# Designing a nanobody against a Bacillota PIN domain

The target is a PIN domain-containing protein from Bacillota.

Target sequence: MKIMIDTNLVLDLLLKRKPFDEAAYKIFKLSEEEKIEAFIASFAITDIYYFLRKELSHEICIEAINTLMEIAKPVSIAKKDIEKALRFSEFNDLEDALQLQCAKKIKADYIVTRDERFLKLTNKAITPDEFLKLYEK

Starting nanobody, numbered sequentially rather than by an antibody scheme: QVQLQESGGGLVQPGGSLRLSCAASGDISSNNNKGWYRQSPGKQRELVATILISDVPVHVYSVKGRFTISRENAKNAWYLQMNSLKPEDTGVYYCHAEDLGVRQSWGQGTQVTVSS

In silico complex, binder last:
């Protein structure tokens, strides 16, 4: 099973953001145990670094990202991906369009996100809590 | 006001193991990031491992698979299990606590010597 994750799921885990931290922990535990494959857009790494640096030193941020790369797989963005994202008529945000293109590229079964706009725009989007309920069936 | 005390250092042969302990005295929040740094002679202090507020352990590449950081919040203590020790692991090990990037606390250091 392949899932696409966003910046917020990572931050929910690493910064213990209540009440979202428990679901994030369980999902990343499944990925660590190789029961699922978690993917993240490569451009999200800079956003993760930006938010972590607000609370952590540079050195700790770098090693936290290295640790993340052991349990989540980055998805590259090439010219063709950007061109496809720019043509999505159903999105009004380029970052969301790039996220969707990444999910399509890896043939993700789900996009795990708390973003309500994303949840309404594609039937592949599912909340972390709903994903865990679905998985445990 | 807050004091950190290391223990568990010593002399060990290559391939051996040591367990370092850090005990905090005073009011240190369980919300702090807690870690271990080391300093070899003539070098700057370097990160070895940290455990984030989320209990996510972070280890530098040179010690991954050999060292394991852990903590016991009830005892206000954290630990570094050091296995498969090498001579290049020789140095003074300091425990460290950081309060959201604002205030840092350091121990006095414990010597670890890996030598035949």
């Amino acid at each position: 099973m392949k899932i696409m994750i966003d910046t917020n799921l990572v931050l929910d885990l690493l910064l213990k953001r209540k009440p979202f931290d428990e679901a994030a922990y369980k999902i990343f535990k499944l990925s660590e145990e190789e029961k699922i494959e978690a993917f993240i857009a490569s451009f999200a790494i800079t956003d993760i670094y930006y938010f972590l640096r607000k609370e952590l030193s540079h050195e700790i941020c770098i090693e936290a990202i290295n640790t993340l790369m052991e349990i989540a797989k980055p998805v590259s963005i090439a010219k063709k991906d950007i061109e496809k994202a720019l043509r999505f008529s159903e999105f009004n945000d380029l970052e969301d369009a790039l996220q969707l293109q990444c999910a399509k590229k890896i043939k993700a079964d789900y996009i795990v996100t708390r973003d309500e706009r994303f949840l309404k725009l594609t039937n592949k989007a599912i909340t972390p809590d709903e994903f865990l309920k679905l998985y445990e069936k | 006001q807050v004091q950190l005390q290391e223990s568990g250092g010593g002399l060990v042969q290559p391939g051996g193991s040591l367990r370092l302990s850090c005990a905090a005295s005073g009011d240190i929040s369980s919300n702090n990031n807690k870690g271990w740094y080391r300093q070899s002679p003539g070098k700057q202090r370097e990160l070895v491992a940290t455990i984030l507020i989320s209990d996510v352990p972070v280890h530098v590449y040179s010690v991954k698979g050999r060292f394991t950081i852990s903590r016991e919040n009830a005892k206000n203590a954290w630990y570094l299990q050091m296995n498969s020790l090498k001579p290049e692991d020789t140095g003074v090990y300091y425990c460290h606590a950081e309060d959201l990037g604002v205030r840092q606390s350091w121990g006095q250091g414990t010597q670890v010597t890996v030598s035949s």

All structures and binding effects described here are predicted, and none has been measured.

## Along CDR2

The binder bearing Val58Leu, Glu98Gln and Val102His is predicted to outperform the starting design, and becomes the current lead. The starting design has no reliable docking position, but this mutant does. Leu58, in CDR2, rests against Glu63, Ala64 and Thr67 on a target helix. In CDR3, His102 hydrogen-bonds to the backbone of target Lys54 and lies against target Glu55, which Gln98 only grazes. Because the edits arrive together, none can take the credit alone.

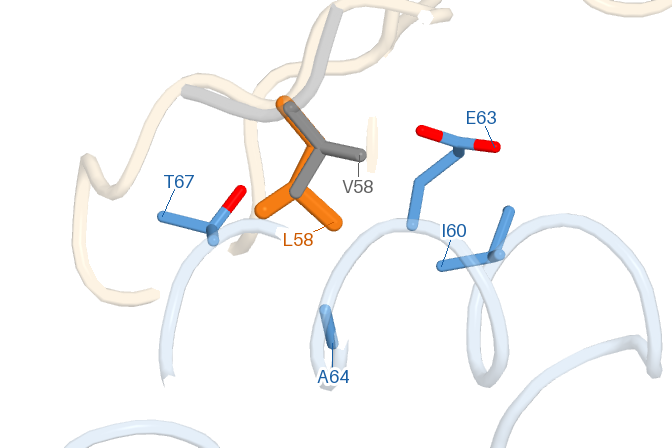
Val58Leu beside target Ile60, Glu63, Ala64 and Thr67, with the old side chain gray, the new one orange and target residues blue. Throughout, dashed lines are the polar contacts of just the one model drawn; the discussion ignores those that don't recur across predictions.

The next mutant, with Val56Ala, Leu58Met and His102Lys, is predicted to reduce affinity sharply. It no longer docks convincingly. In the current lead, Val56 sits against target Leu13 and Leu14, and alanine would cover less of this hydrophobic patch. Methionine and lysine also put flexible chains where Leu58 and His102 made contacts, so any of the edits could be responsible.

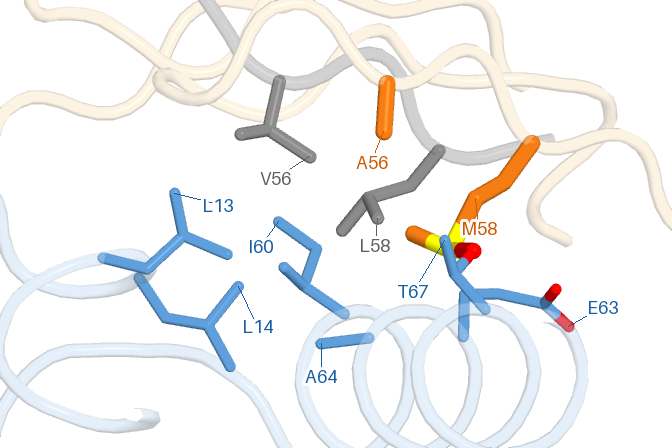
Leu58Met and Val56Ala with target Leu13, Leu14, Ile60, Glu63, Ala64 and Thr67.

Combining Leu52Gln, Leu58Tyr and Leu100Ile badly hurts predicted binding, again leaving no dependable pose. Binder Leu52 had packed against target Leu56, a nonpolar contact that glutamine probably suits less well, and tyrosine may be too bulky for Leu58's place on the helix. Leu100 had only brushed target Glu55.

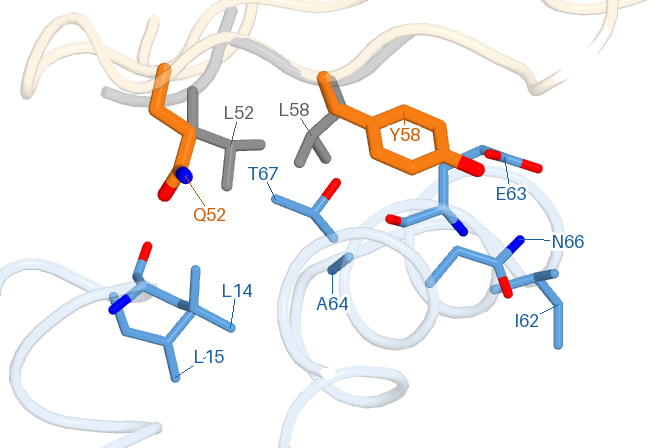
Leu58Tyr and Leu52Gln laid onto the earlier design's pose, near target Leu14, Leu15, Glu63, Ala64 and Thr67.

The binder bearing Thr50Met, Val56Ile and Leu58Tyr is predicted to fall far short of the current lead, and cannot be placed with confidence. Thr50 had touched target Ile60, Val56 the Leu13–Leu14 patch, and Leu58 the helix. Each replacement is larger, which suggests that this face has little spare room.

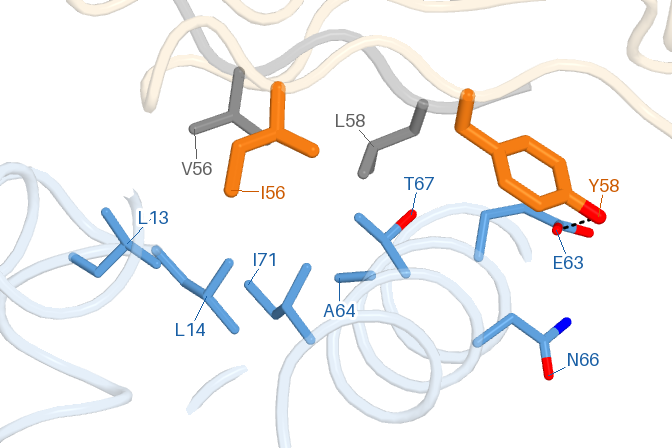
Leu58Tyr and Val56Ile with target Leu13, Leu14, Glu63, Ala64 and Thr67.

## CDR1 and the foot of CDR3

The mutant with Ser29Asp, Asn32Leu and Gln98Glu has enhanced predicted affinity and becomes the current lead. CDR1 positions 29 and 32 make no lasting target contact before or after. The restored Glu98, however, packs against target Leu56, Ser57 and Ile60, and hydrogen-bonds to the backbone and side chain of Ser57, plausible partners for a carboxylate.

The pose also shifts. Binder His102 gains a hydrogen bond to the backbone of target Arg53 and packs against target Lys54 and Leu56. Meanwhile, binder Leu52 leaves target Leu56, and binder Ser54 loses its hydrogen bond to the backbone of target Leu14.

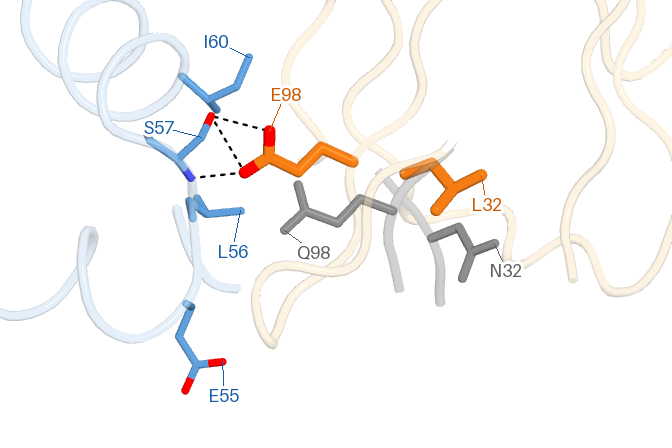
Gln98Glu and Asn32Leu with target Glu55, Leu56, Ser57 and Ile60.

Together, Ile53Tyr, Ser54Gly and Glu98Leu severely hurt predicted binding, and no trustworthy pose remains. Leucine cannot make Glu98's side-chain hydrogen bonds to target Ser57. Glycine removes the side chain that lay against target Leu13, while tyrosine adds bulk where Ile53 skimmed target Leu14, Leu15 and Lys16.

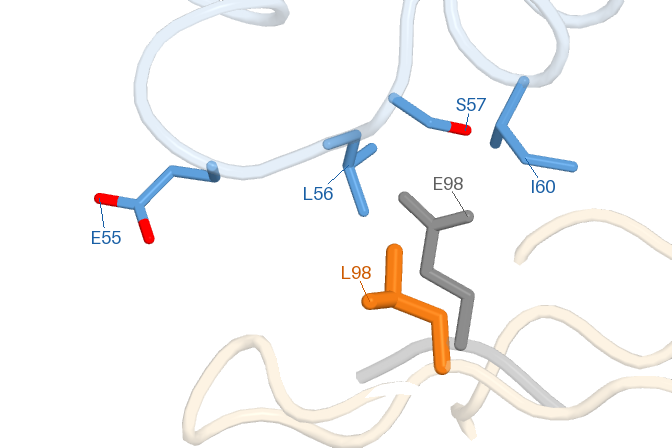
Glu98Leu laid onto the earlier design's pose, beside target Glu55, Leu56, Ser57 and Ile60.

The binder bearing Lys34Val and Pro57Ala is predicted to underperform the current lead. Neither residue at position 34 holds a target contact, and alanine gives up only Pro57's faint touch on target Glu32. The larger losses lie elsewhere: Glu98 no longer hydrogen-bonds to target Ser57, and Leu100 comes off target Glu55. The effect therefore appears to be indirect.

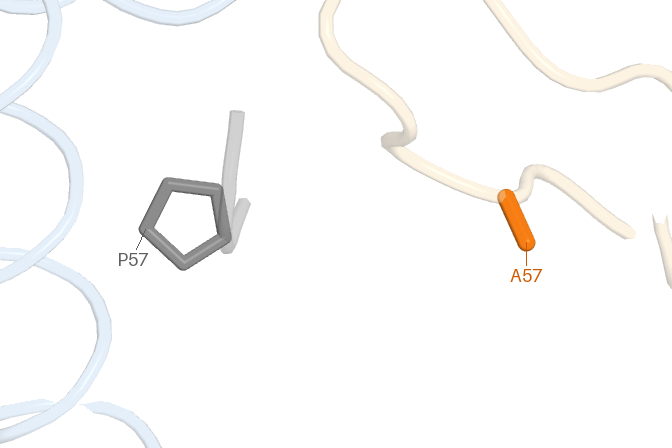
Pro57Ala, with the old binder laid onto the new pose and no target residue close enough to draw.

The Asn33Arg, Val56Thr and Gly101Val mutant greatly reduces predicted affinity and has no settled binding position. Asn33 had rested on target Ile60, where arginine would be long and charged. Threonine puts a hydroxyl where Val56 met target Leu13 and Tyr25. Gly101 had hydrogen-bonded to target Glu55 through its backbone, a close approach that a branched side chain could obstruct.

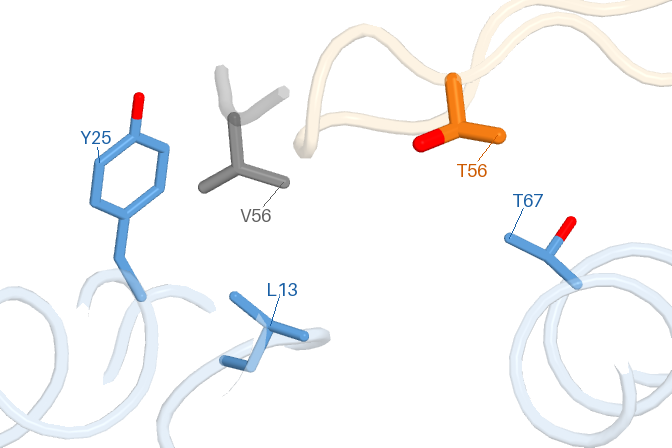
Val56Thr laid onto the earlier design's pose, beside target Leu13, Tyr25 and Thr67.

The pair Ser30Asn and Glu98Gln hurts predicted binding. Position 30 stays free of steady contacts, whereas Gln98 gives up the packing and hydrogen bonds around target Ser57 and merely grazes target Glu55. Binder His102 also loses its hold on target Arg53 and Leu56. In this setting, the amide seems unable to stand in for the carboxylate.

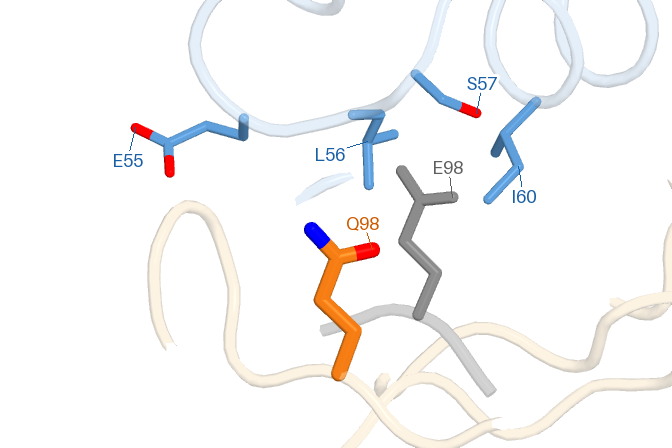
Glu98Gln with target Glu55, Leu56, Ser57 and Ile60.

The binder bearing Asn31His, Lys34Val and Glu98Gln is predicted to outperform the current lead, and replaces it. His31 drops Asn31's hydrogen bond to target Lys16, and position 34 still makes no steady contact. The pose shifts, and Gln98 exchanges the contacts around target Ser57 for a hydrogen bond to the backbone of target Glu55.

In CDR2, Leu52 now packs against target Leu14, and Ser54 regains its hydrogen bond to that residue's backbone. His102 hydrogen-bonds to target Glu55 instead of the backbone at target Arg53 and Lys54, while Leu100 leaves Glu55. Both Lys34Val and Glu98Gln appeared in weaker mutants earlier, so their value probably depends on the accompanying edits and the pose.

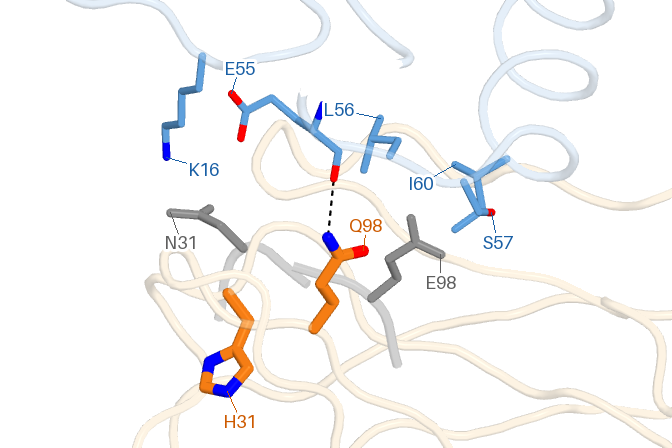
Glu98Gln and Asn31His with target Lys16, Glu55, Leu56, Ser57 and Ile60.

## Across the three binding loops

The Ser30Asn and Gly101Ala mutant enhances predicted affinity and is carried forward as the current lead. In this pose, neither position holds a steady target contact before or after the edits, so contacts do not explain the gain. Alanine might stiffen CDR3, but that is conjecture.

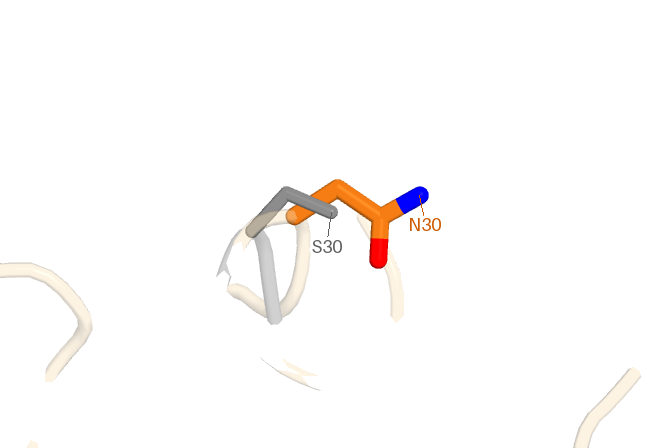
Ser30Asn, with no target residue near enough to draw.

The combination of Val34Leu, Leu58Val and His102Asn greatly hurts predicted binding. The shorter Val58 still reaches target Glu63 and Ala64, but not Thr67. Asn102 only brushes target Glu55, losing histidine's hydrogen bond and packing, and position 34 remains out of contact. Separate parts of the interface thus loosen at once, which probably explains the large drop.

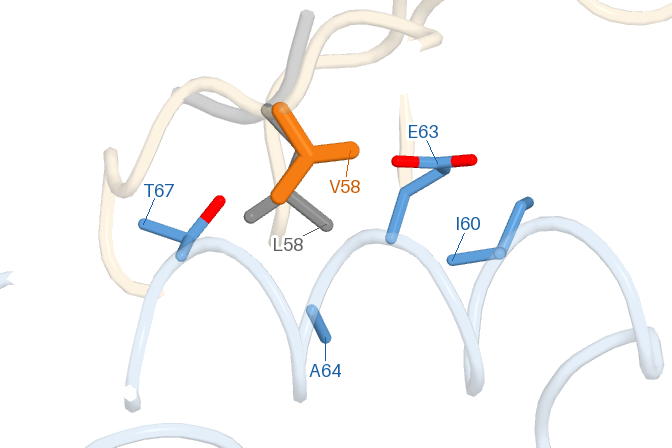
Leu58Val against target Ile60, Glu63, Ala64 and Thr67.

The binder bearing Ile28Val, Arg103Asn and Gln104Asn is predicted to perform like the current lead, which stays in place. None of these positions, in CDR1 and CDR3, engages the target steadily with either side chain, consistent with their tolerating the edits.

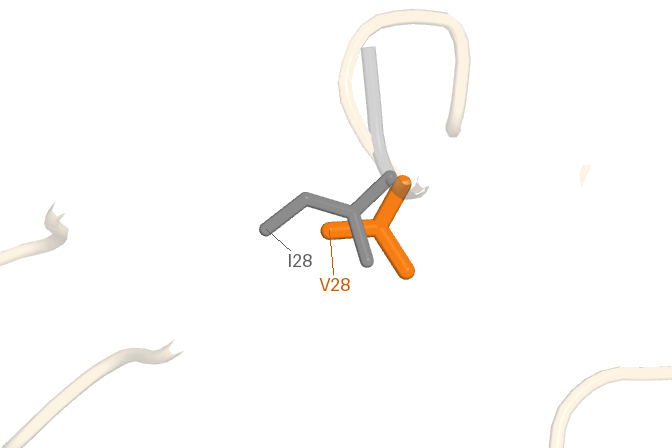
Ile28Val, with no target residue within drawing range.

The Ile53Tyr and Gln98Lys mutant strongly reduces predicted affinity. Lys98 keeps the hydrogen bond to the backbone of target Glu55. Ile53 had packed against target Leu15 and Lys16, but Tyr53 retains only Lys16. Binder Leu52 also loses target Leu14, and binder Leu58 loses target Thr67. The aromatic ring may be prying CDR2 away, although the lysine could contribute too.

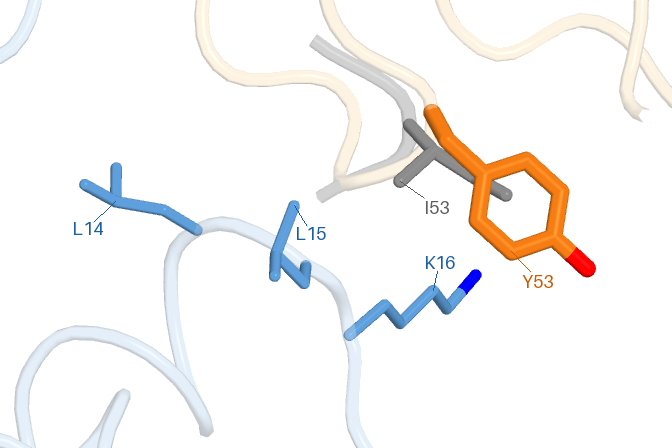
Ile53Tyr beside target Leu14, Leu15 and Lys16.

Introducing Asp29Ser, Leu32Arg and His102Leu hurts predicted binding. Position 29 makes no steady contact either way. Leu32 lies against target Glu55 in the current lead, and Arg32 keeps that packing while adding a salt bridge. Leu102 also packs on Glu55 but cannot supply histidine's hydrogen bond, and binder Ile53 slips off target Leu15. The salt bridge apparently does not make up for these losses, perhaps because exposed charges already interact well with water.

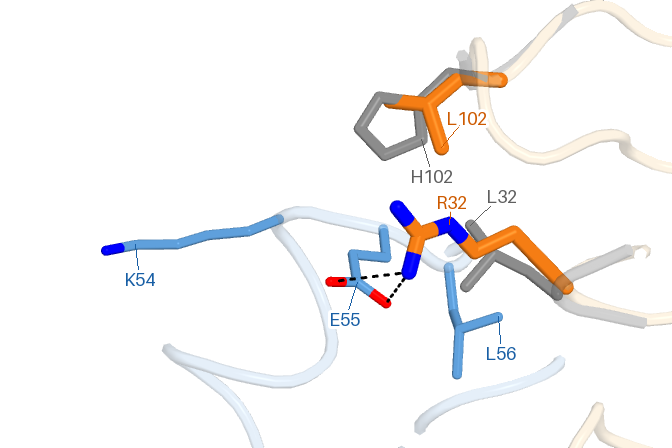
His102Leu and Leu32Arg with target Lys54, Glu55 and Leu56.

The pair Pro57Ala and Gln104Asn is about neutral for predicted binding, and the current lead is kept. Alanine skims target Thr67 just as proline does, and position 104 has no lasting contact. In this pose, the proline ring seems dispensable.

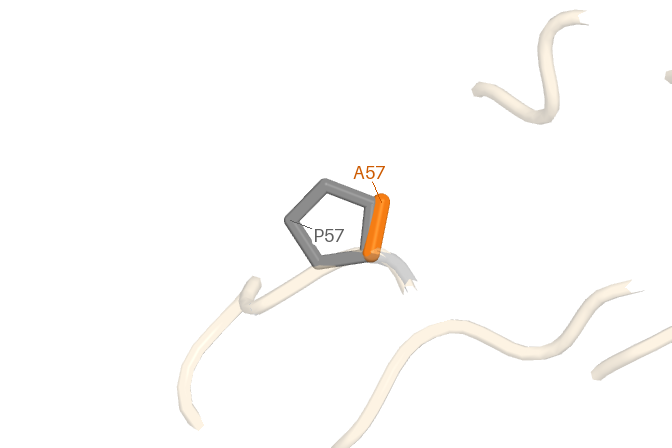
Pro57Ala, with no target residue close enough to show.

## The whole interface

The best design is the mutant that introduced Ser30Asn and Gly101Ala. It also carries Ser29Asp, Asn31His, Asn32Leu, Lys34Val, Val58Leu, Glu98Gln and Val102His. It docks with confidence and is predicted to bind far better than the starting nanobody.

Final sequence: QVQLQESGGGLVQPGGSLRLSCAASGDIDNHLNVGWYRQSPGKQRELVATILISDVPLHVYSVKGRFTISRENAKNAWYLQMNSLKPEDTGVYYCHAQDLAHRQSWGQGTQVTVSS

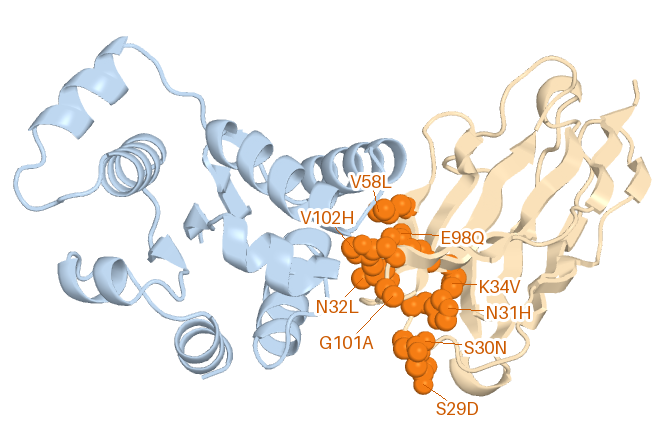
The final complex, with the target pale blue, the binder pale orange and side chains that differ from the start as orange spheres.

The predictions favor a closely fitted, mostly aliphatic CDR2. Binder Leu52, Ile53 and Val56 cover the target stretch from Leu13 to Lys16, with the small, polar Ser54 hydrogen-bonding to its backbone. Binder Leu58 spans target Glu63, Ala64 and Thr67, and Thr50 meets target Ile60. The framework extends this surface: Leu47 packs on target Glu59 and Ile60, Val60 packs on target Glu63, and Lys64 forms a salt bridge with target Glu70.

Around target Glu55, the predictions favor packing combined with hydrogen bonding, supplied by binder Leu32, His102 and Gln98. Position 98 accepts glutamine or glutamate, depending on the pose. Positions 28, 103 and 104 appear tolerant, as does 57 in the final pose.

The predictions disfavor mutants with tyrosine at binder position 53 or 58, leucine or lysine at 98, or replacements for Val56, Leu58 or His102. These edits always came with others, so each is a caution rather than an isolated effect.